# Nanobody design against a YqcC-like domain-containing protein from Oceanospirillum

Target: MISAYWIYFYGGFVSQSIQVQQLLEQLIIALQQERLWLSEPPPVEAFNSTEPFCIDTMNFVQWLQFVFIARMQALLDAKVNLPTNASITPLAEEYFRMNGIKAPQVMEVLARLEQCLAQG

Starting nanobody, numbered sequentially: EVQLAESGGGLVEPGGSLRLSCAASGRISSIIAMGWGRQAPGKQRELVATITSSGRTWYVDSVKGRFTISRDNAKNTVYLQMNSLKPEDTAVYYCNATFLSVSSGIRISWGQGTQVTVSS

Modelled complex:
């Protein structure tokens, strides 16, 4: 007996998971639209990195696509708590600036994703 | 993990239409997006269209308004309706699927390809 009004009003917890799922899909589309979506994963051994963001074995775009999206989707599928500290946007800004890449849609989606995760 | 089988390619005159199909099998519940790429002779493969598990779509600019991607969930099949075909659409078209692998994060599968030839 939960009306649509109650779902919208009390659904902050449920709304966060739904919003994150939607933002991950928007991130996939934004990466494709801005020609950053890669057709090949890094070598298997690159995933064995113990460094933050796999910085010793991957570039940021590889990490975003093949590690971050995968881990976030796995957390959503397992219905466990999502991380509340996702400081991804500063790293993204520096990577795109250093490589001369203009990716405004990816940046907007990442900022919205960080904001959504911080509210949990 | 995910196997893809394309069909529907062929020879068509400019202005004609074709409908490509791609059936997915295997661990289909782990698929988060499916789509099409194409590779013309002497060129790199380019992404053409994507559809996410929630139905969000993306198209490369050169096909917007002419191509439509769709999904039949009951058959685990995606379609690419290609209308107003032009000679520059001539390519091998490859289906792809992005899915979550239990052991190695996000993975991408590609089909074997189907030839589309547009000539008068």
């Amino acid at each position: 007996m939960i009306s649509a009004y109650w779902i919208y009003f009390y659904g902050g917890f449920v709304s966060q998971s739904i919003q994150v799922q939607q933002l991950l899909e928007q991130l996939i589309i934004a990466l494709q639209q801005e020609r950053l979506w890669l057709s090949e994963p890094p070598p298997v051994e690159a995933f064995n990195s113990t460094e933050p963001f796999c910085i010793d074995t991957m570039n940021f775009v590889q990490w975003l696509q093949f590690v971050f999206i995968a881990r976030m989707q796995a957390l959503l599928d397992a219905k466990v708590n999502l991380p509340t500290n996702a400081s991804i946007t500063p790293l993204a800004e520096e990577y795109f600036r250093m490589n001369g890449i203009k990716a405004p849609q990816v940046m907007e989606v990442l900022a919205r994703l960080e904001q959504c995760l911080a509210q949990g | 993990e995910v196997q893809l089988a394309e069909s529907g390619g062929g020879l068509v005159e400019p202005g004609g239409s074709l409908r490509l199909s791609c059936a997915a099998s295997g661990r289909i519940s782990s698929i988060i997006a499916m789509g099409w790429g194409r590779q013309a002779p002497g060129k790199q493969r380019e992404l053409v269209a994507t559809i996410t598990s929630s139905g969000r779509t993306w198209y490369v600019d050169s096909v917007k308004g002419r191509f439509t991607i769709s999904r039949d969930n009951a058959k685990n099949t995606v379609y690419l309706q290609m209308n107003s075909l032009k000679p520059e659409d001539t390519a091998v078209y490859y289906c792809n699927a992005t899915f979550l692998s239990v052991s190695s994060g996000i993975r991408i599968s590609w089909g074997q390809g189907t030839q589309v030839t547009v000539s008068s």

None of these binders has been made or assayed, so every structure and binding effect is a prediction.

## CDR2 and the helix around target Glu25

Round 1 changes binder Arg56 to Leu, replacing a CDR2 side chain that lies against target Gln26 and Ile29. The result is a predicted gain, and this becomes the working design. Leu56 packs against target Glu25 and Gln26, although binder Ser53 loses its hydrogen bond to Glu25. A compact hydrocarbon probably suits this helix face better than a long, charged chain.

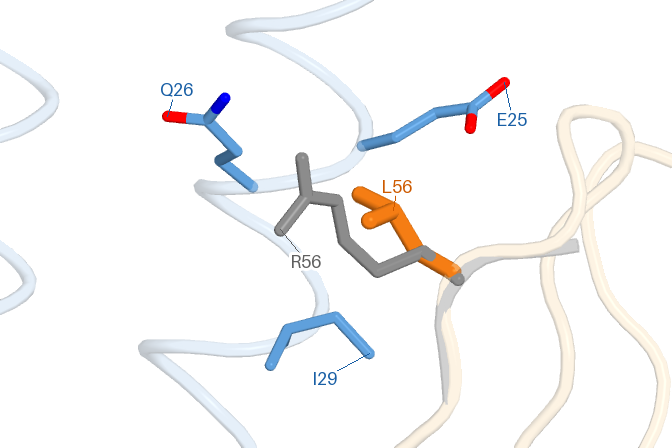
Arg56 to Leu beside target Glu25, Gln26 and Ile29, with the old side chain gray, the new one orange and target residues blue. Throughout, dashed lines are the polar contacts of just the one model drawn; the discussion ignores those that don't recur across predictions.

Round 2 combines Thr52 to Ile, Leu56 to Phe, Thr57 to Ser and Val102 to Glu. Thr52 hydrogen-bonds to target Glu25, Leu56 covers Glu25 and Gln26, and the others contribute little contact. A large predicted loss follows, with no reliable pose. Removing the Thr52 hydroxyl is one possible cause.

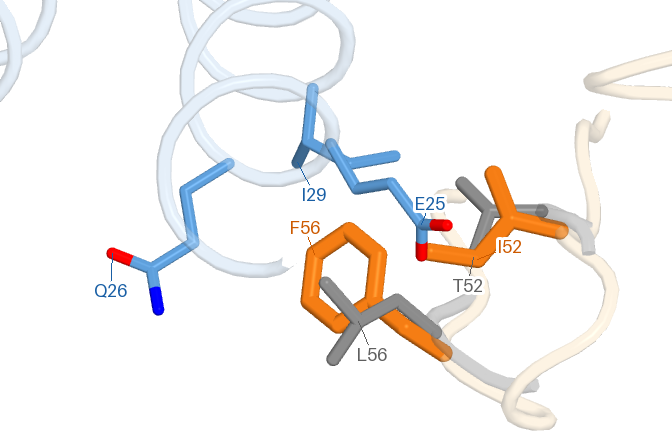
Thr52 to Ile and Leu56 to Phe, overlaid on the earlier pose near target Glu25, Gln26 and Ile29.

Round 3 tries Leu56 to Tyr, Trp58 to Phe and Thr98 to Asp. The old residues touch target Glu25 and Gln26, the Ile29 to Gln33 stretch, and Trp37, respectively. The variant is inferior by the score. It docks differently, with Tyr56 on the target's Thr50, Phe58 on Trp6 and Tyr10, and Asp98 forming a salt bridge with Arg71, suggesting a spoiled fit at the original site.

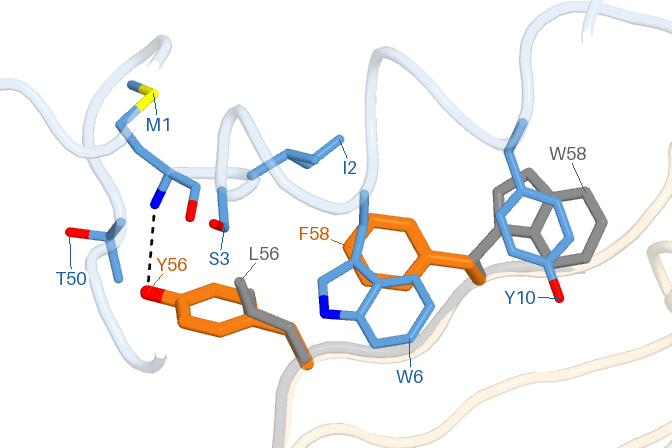
Trp58 to Phe and Leu56 to Tyr near target Trp6, Tyr10 and Thr50, with the old binder overlaid on the new pose.

## Contacts across the three loops

Round 4 makes Ala33 to Leu in CDR1, Ser54 to Leu in CDR2, and Leu100 to Ile and Ile106 to Gln in CDR3. Ala33 has no steady partner, Ser54 hydrogen-bonds to target Glu25, and the CDR3 pair lies along target Phe66 to Ala74. The variant is expected to be a stronger binder and becomes the working design.

Leu33 reaches target Ile28 and Trp37. Leu54 covers Gln21, Gln22 and Glu25, retaining the backbone hydrogen bond. Ile100 meets Ala70 and Gln73, while Gln106 hydrogen-bonds to Gln65 and rests on Phe66. Binder Ser53 regains its bond, though binder Leu47 and Trp58 shed some packing. Added burial and polar pairing may both help, but no mutation is isolated.

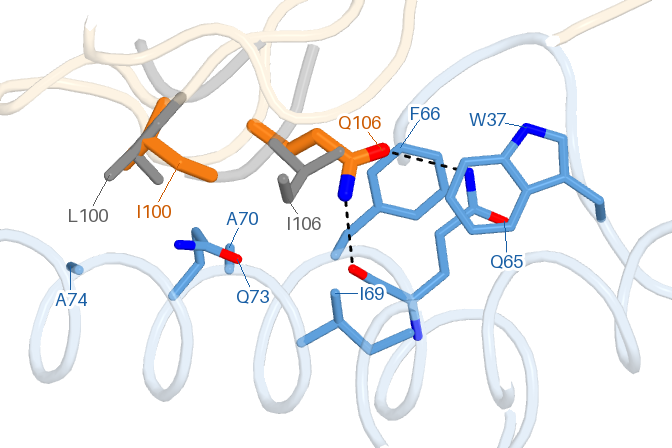
Ile106 to Gln and Leu100 to Ile near target Gln65, Phe66, Ala70 and Gln73.

Round 5 introduces Ser30 to Tyr, Thr52 to Tyr, Gln106 to Glu and Ile108 to Tyr. Thr52 and Gln106 bond to target Glu25 and Gln65, while the others graze Asp77 and Ser39. The predicted loss is large, and no pose is trustworthy. Tyr52 may crowd the helix, and glutamate lacks glutamine's hydrogen-bond donor.

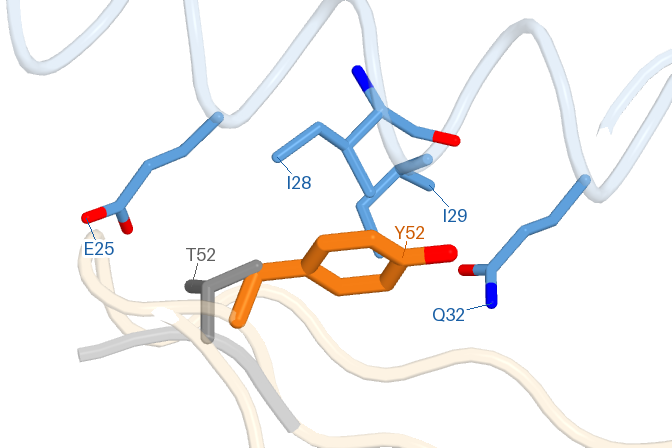
Thr52 to Tyr, overlaid on the earlier pose beside target Glu25, Ile28, Ile29 and Gln32.

Round 6 pairs Leu33 to Phe and Thr50 to Asp with Ser53 to Thr and Leu54 to Val. Leu33 touches target Ile28 and Trp37, Thr50 bonds to Gln32, and the last two engage Glu25. This is expected to be a much weaker binder. Its placement is uncertain, though burying a charge at position 50 could be costly.

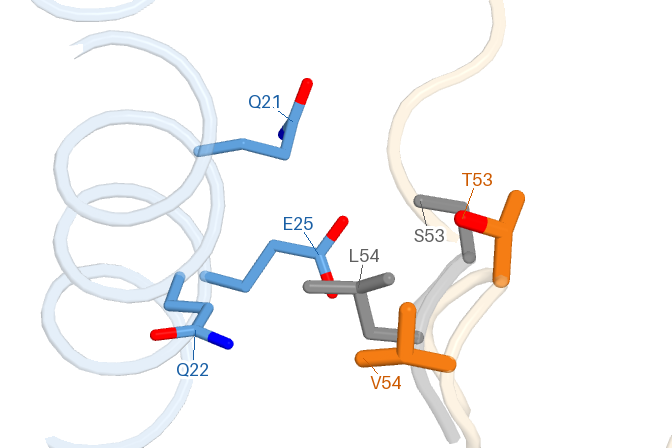
Leu54 to Val and Ser53 to Thr, overlaid on the earlier pose near target Gln21, Gln22 and Glu25.

Round 7 tests Thr52 to Ile, Leu54 to Ser and Gln106 to Ile. The first two contact target Glu25, and the third bonds to Gln65. The outcome is a predicted loss. In a shifted pose, Ile52 and Ile106 still pack, but binder positions 52, 53 and 106 lose their hydrogen bonds, and Ser54 no longer covers target Gln21 and Gln22. New contacts from binder Ile108 and Trp110 apparently do not compensate.

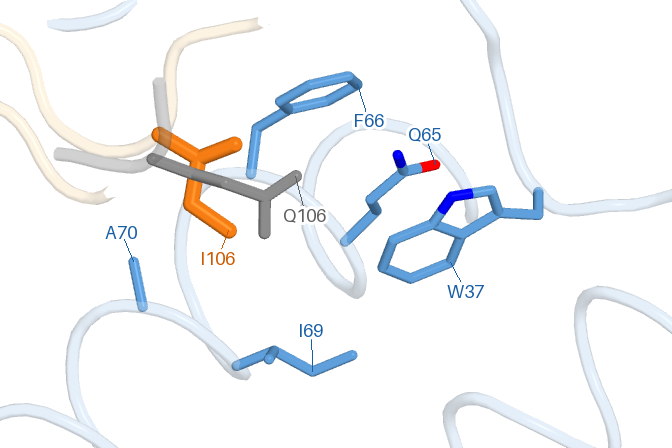
Gln106 to Ile beside target Gln65, Phe66, Ile69 and Ala70.

## The target's Ile28 and Ile29 patch

Round 8 makes Ile32 to Thr, Thr52 to Ser and Thr57 to Glu. Ile32 packs on target Gln73, Thr52 on Glu25 and Ile29, and Thr57 brushes Ile29. The variant is far inferior by the score and has no dependable pose. Serine keeps the hydroxyl, so the Thr52 methyl may matter too, but the other mutations could be responsible.

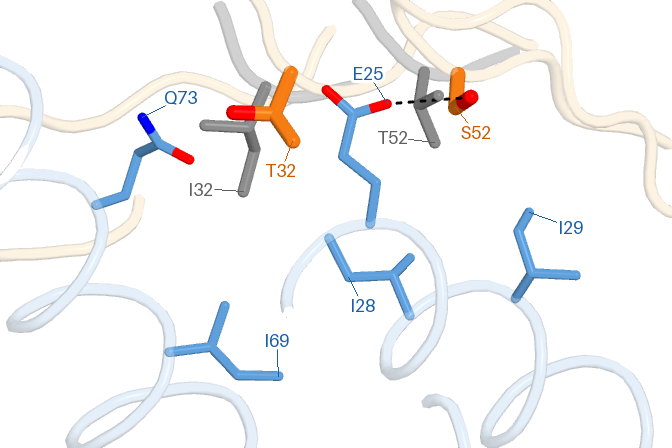
Thr52 to Ser and Ile32 to Thr near target Glu25, Ile28, Ile29 and Gln73.

Round 9 changes only Leu56 to Ser, where leucine now spans target Glu25, Gln26 and Ile29. A large predicted loss results. Ser56 reaches only Ile29, and binder Leu54 loses target Gln22. Together with round 1, this argues for nonpolar bulk at position 56.

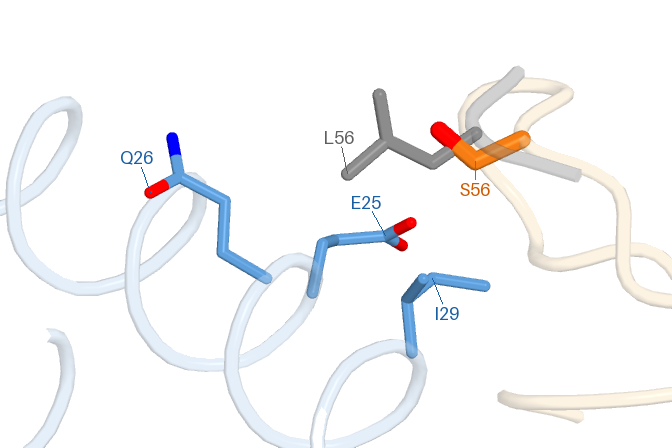
Leu56 to Ser beside target Glu25, Gln26 and Ile29.

Round 10 brings Ser29 to His, Ser30 to Asn, Leu33 to Tyr and Ile108 to Tyr. Only Leu33 has substantial contacts, with target Ile28 and Trp37. Much weaker binding is expected, and the pose is unresolved. As with Phe in round 6, a ring at position 33 may be too large.

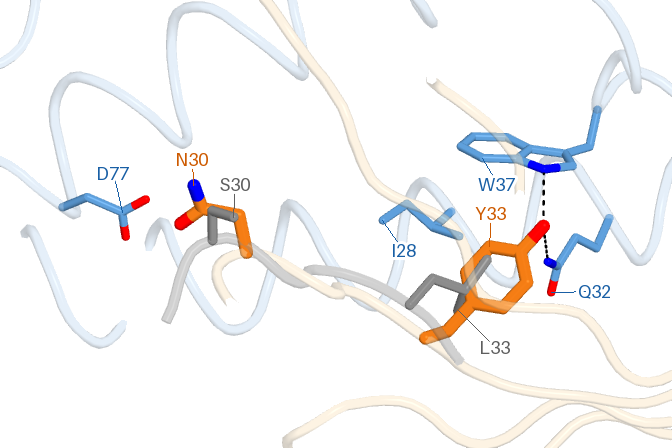
Leu33 to Tyr and Ser30 to Asn near target Ile28, Gln32, Trp37 and Asp77.

## CDR3 and target Trp37 and Phe66

Round 11 changes Ser104 to Asp, at a position without steady target contact. The predicted effect is neutral, and the working design stays. Asp104 also finds no partner. Binder Ile108 picks up target Phe66, with no evident benefit.

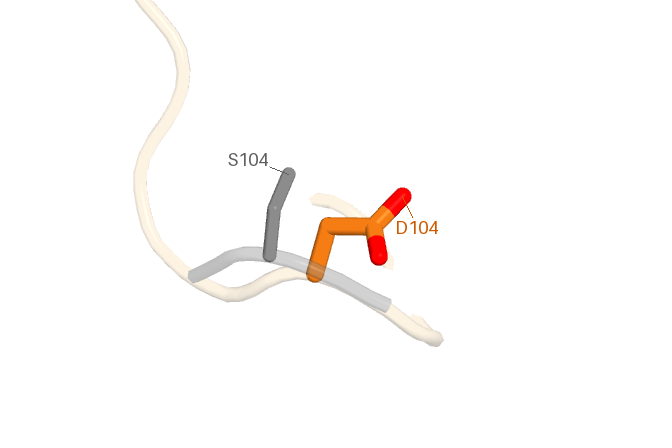
Ser104 to Asp, with no target residue close enough to draw.

Round 12 combines Thr98 to Arg, Ser103 to Gly and Ser104 to Asp, none of which starts with a steady contact. Superior by the score, it becomes the working design. Arg98 packs against target Trp37 and Phe66 and hydrogen-bonds to the Leu38 backbone. Binder Ile108 again meets Phe66, and Gln106 keeps only its bond to the Gln65 backbone.

Arginine can lie along aromatic rings while its tip donates hydrogen bonds, making it the likeliest contributor. Asp104 alone is neutral, but Gly103 could affect the loop's shape despite touching nothing.

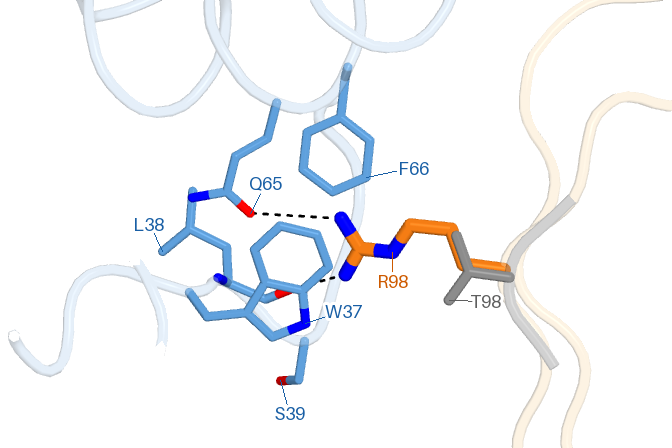
Thr98 to Arg among target Trp37, Leu38, Ser39, Gln65 and Phe66.

Round 13 tries Ile32 to Leu, Ser53 to Leu and Ile108 to Leu, whose target partners are Gln73, Glu25 and Phe66, respectively. It brings a large predicted loss and no credible pose. Replacing a hydroxyl with hydrocarbon beside Glu25 is the chief suspect.

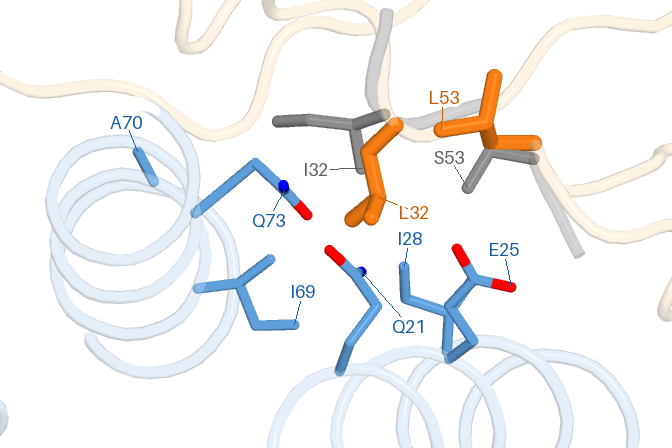
Ile32 to Leu and Ser53 to Leu, overlaid on the earlier pose near target Glu25, Ile69 and Gln73.

Round 14 makes Ser30 to Lys, Arg98 to Ile, Gln106 to Tyr and Ile108 to His. Ser30 now bonds to target Asp77, and the other three surround Phe66. The variant is far inferior by the score. Lys30 bonds to target Gln21 instead, Ile98 and His108 only skim the surface, and Tyr106 keeps Phe66. Losing both bonds to the target backbone, at Leu38 and Gln65, probably contributes.

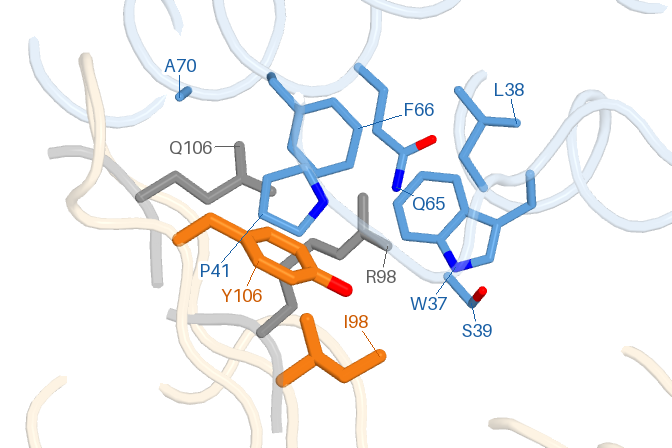
Gln106 to Tyr and Arg98 to Ile near target Trp37, Leu38, Gln65 and Phe66.

Round 15 joins Leu33 to Asp, Leu54 to Phe, Arg98 to Leu and Ile100 to Val. Leu33 and Arg98 share target Trp37, Leu54 covers Gln21 to Glu25, and Ile100 meets Gln73 and Ala74. A much weaker binder is expected. No pose is convincing, but Asp33 would put a charge against a hydrophobic patch.

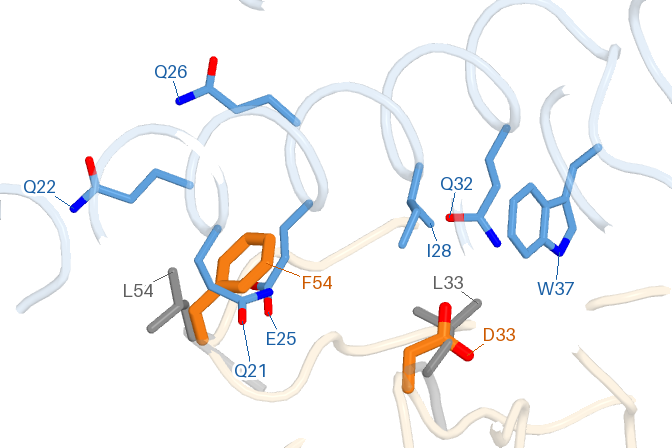
Leu54 to Phe and Leu33 to Asp, overlaid on the earlier pose near target Gln21, Glu25, Ile28 and Trp37.

## CDR2 along target Gln21 to Gln33

Round 16 tests Ser53 to Ile, Trp58 to Arg and Arg98 to Met. These residues contact target Glu25, Gln32 and Gln33, and the Trp37 region, respectively. The predicted loss is large, with no settled pose. Two hydrogen-bond donors and a broad ring disappear together, so the cause is ambiguous.

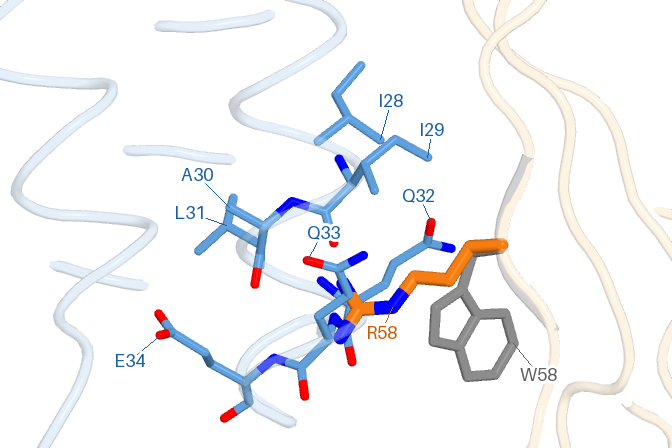
Trp58 to Arg, overlaid on the earlier pose beside target Ile29, Gln32 and Gln33.

Round 17 alters Ser53 to Ala, Leu54 to Phe and Gly55 to Pro. The first two bond to target Glu25, while Gly55 has no steady contact. By the score, the variant is far inferior. All three new residues gather on target Phe47 in a different pose. Proline may distort the turn that faces Glu25.

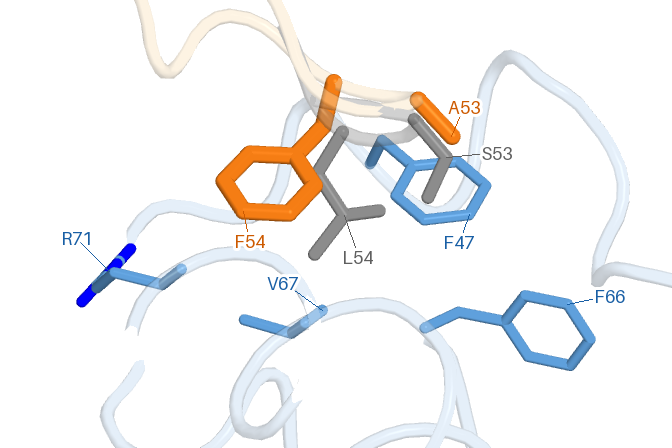
Leu54 to Phe and Ser53 to Ala near target Phe47 and Val67, with the old binder overlaid on the new pose.

Round 18 combines Ser29 to Phe, Leu54 to Thr, Ser101 to Thr and Val102 to Asp. Only Leu54 has substantial contacts, with target Gln21, Gln22 and Glu25. This gives a large predicted loss and an uncertain pose. Threonine may cover too little of the helix, though the other mutations could matter.

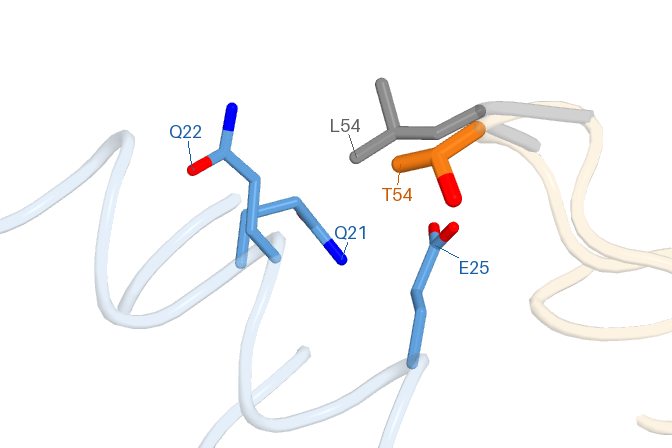
Leu54 to Thr, overlaid on the earlier pose near target Gln21, Gln22 and Glu25.

## What the target favors

The round 12 design, carrying the mutations of rounds 1, 4 and 12, is best overall. It is expected to be a much stronger binder than the start, with a moderately confident interface.

Final nanobody: EVQLAESGGGLVEPGGSLRLSCAASGRISSIILMGWGRQAPGKQRELVATITSLGLTWYVDSVKGRFTISRDNAKNTVYLQMNSLKPEDTAVYYCNARFISVGDGQRISWGQGTQVTVSS

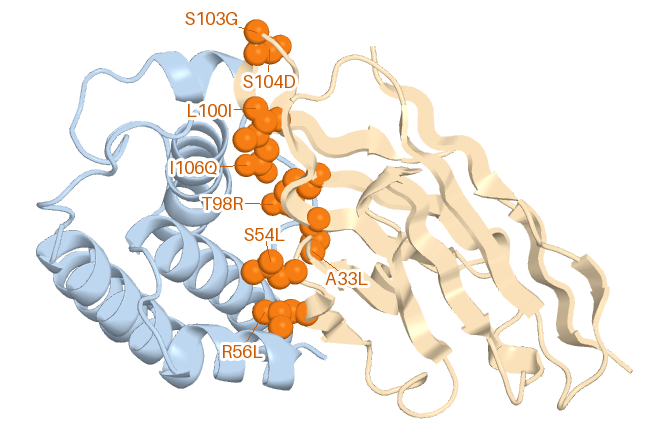
The final complex, with the target pale blue, the binder pale orange and mutated side chains as orange spheres.

Along the target's Glu25 helix, the predictions favor small hydroxyl residues at binder positions 50, 52 and 53 to bond with Gln32 and Glu25, alongside leucines at 54 and 56 and tryptophan at 58. Position 56 has the clearest evidence, since most other preferences rest on combined mutations.

Around target Trp37 and Phe66, they favor leucine at 33, arginine at 98, glutamine at 106 and isoleucine at 108, mixing packing with hydrogen bonds to the target backbone. Binder Ile32 and Ile100 cover target Gln73, and binder Ser30 bonds to Asp77. Position 104 tolerates aspartate.

The predictions discourage shrinking Leu56 to serine and, less directly, removing hydroxyls near target Glu25, placing aromatic rings at binder positions 33, 52, 54 or 56, putting acids at 33 or 50, and trading Arg98 for a purely nonpolar side chain.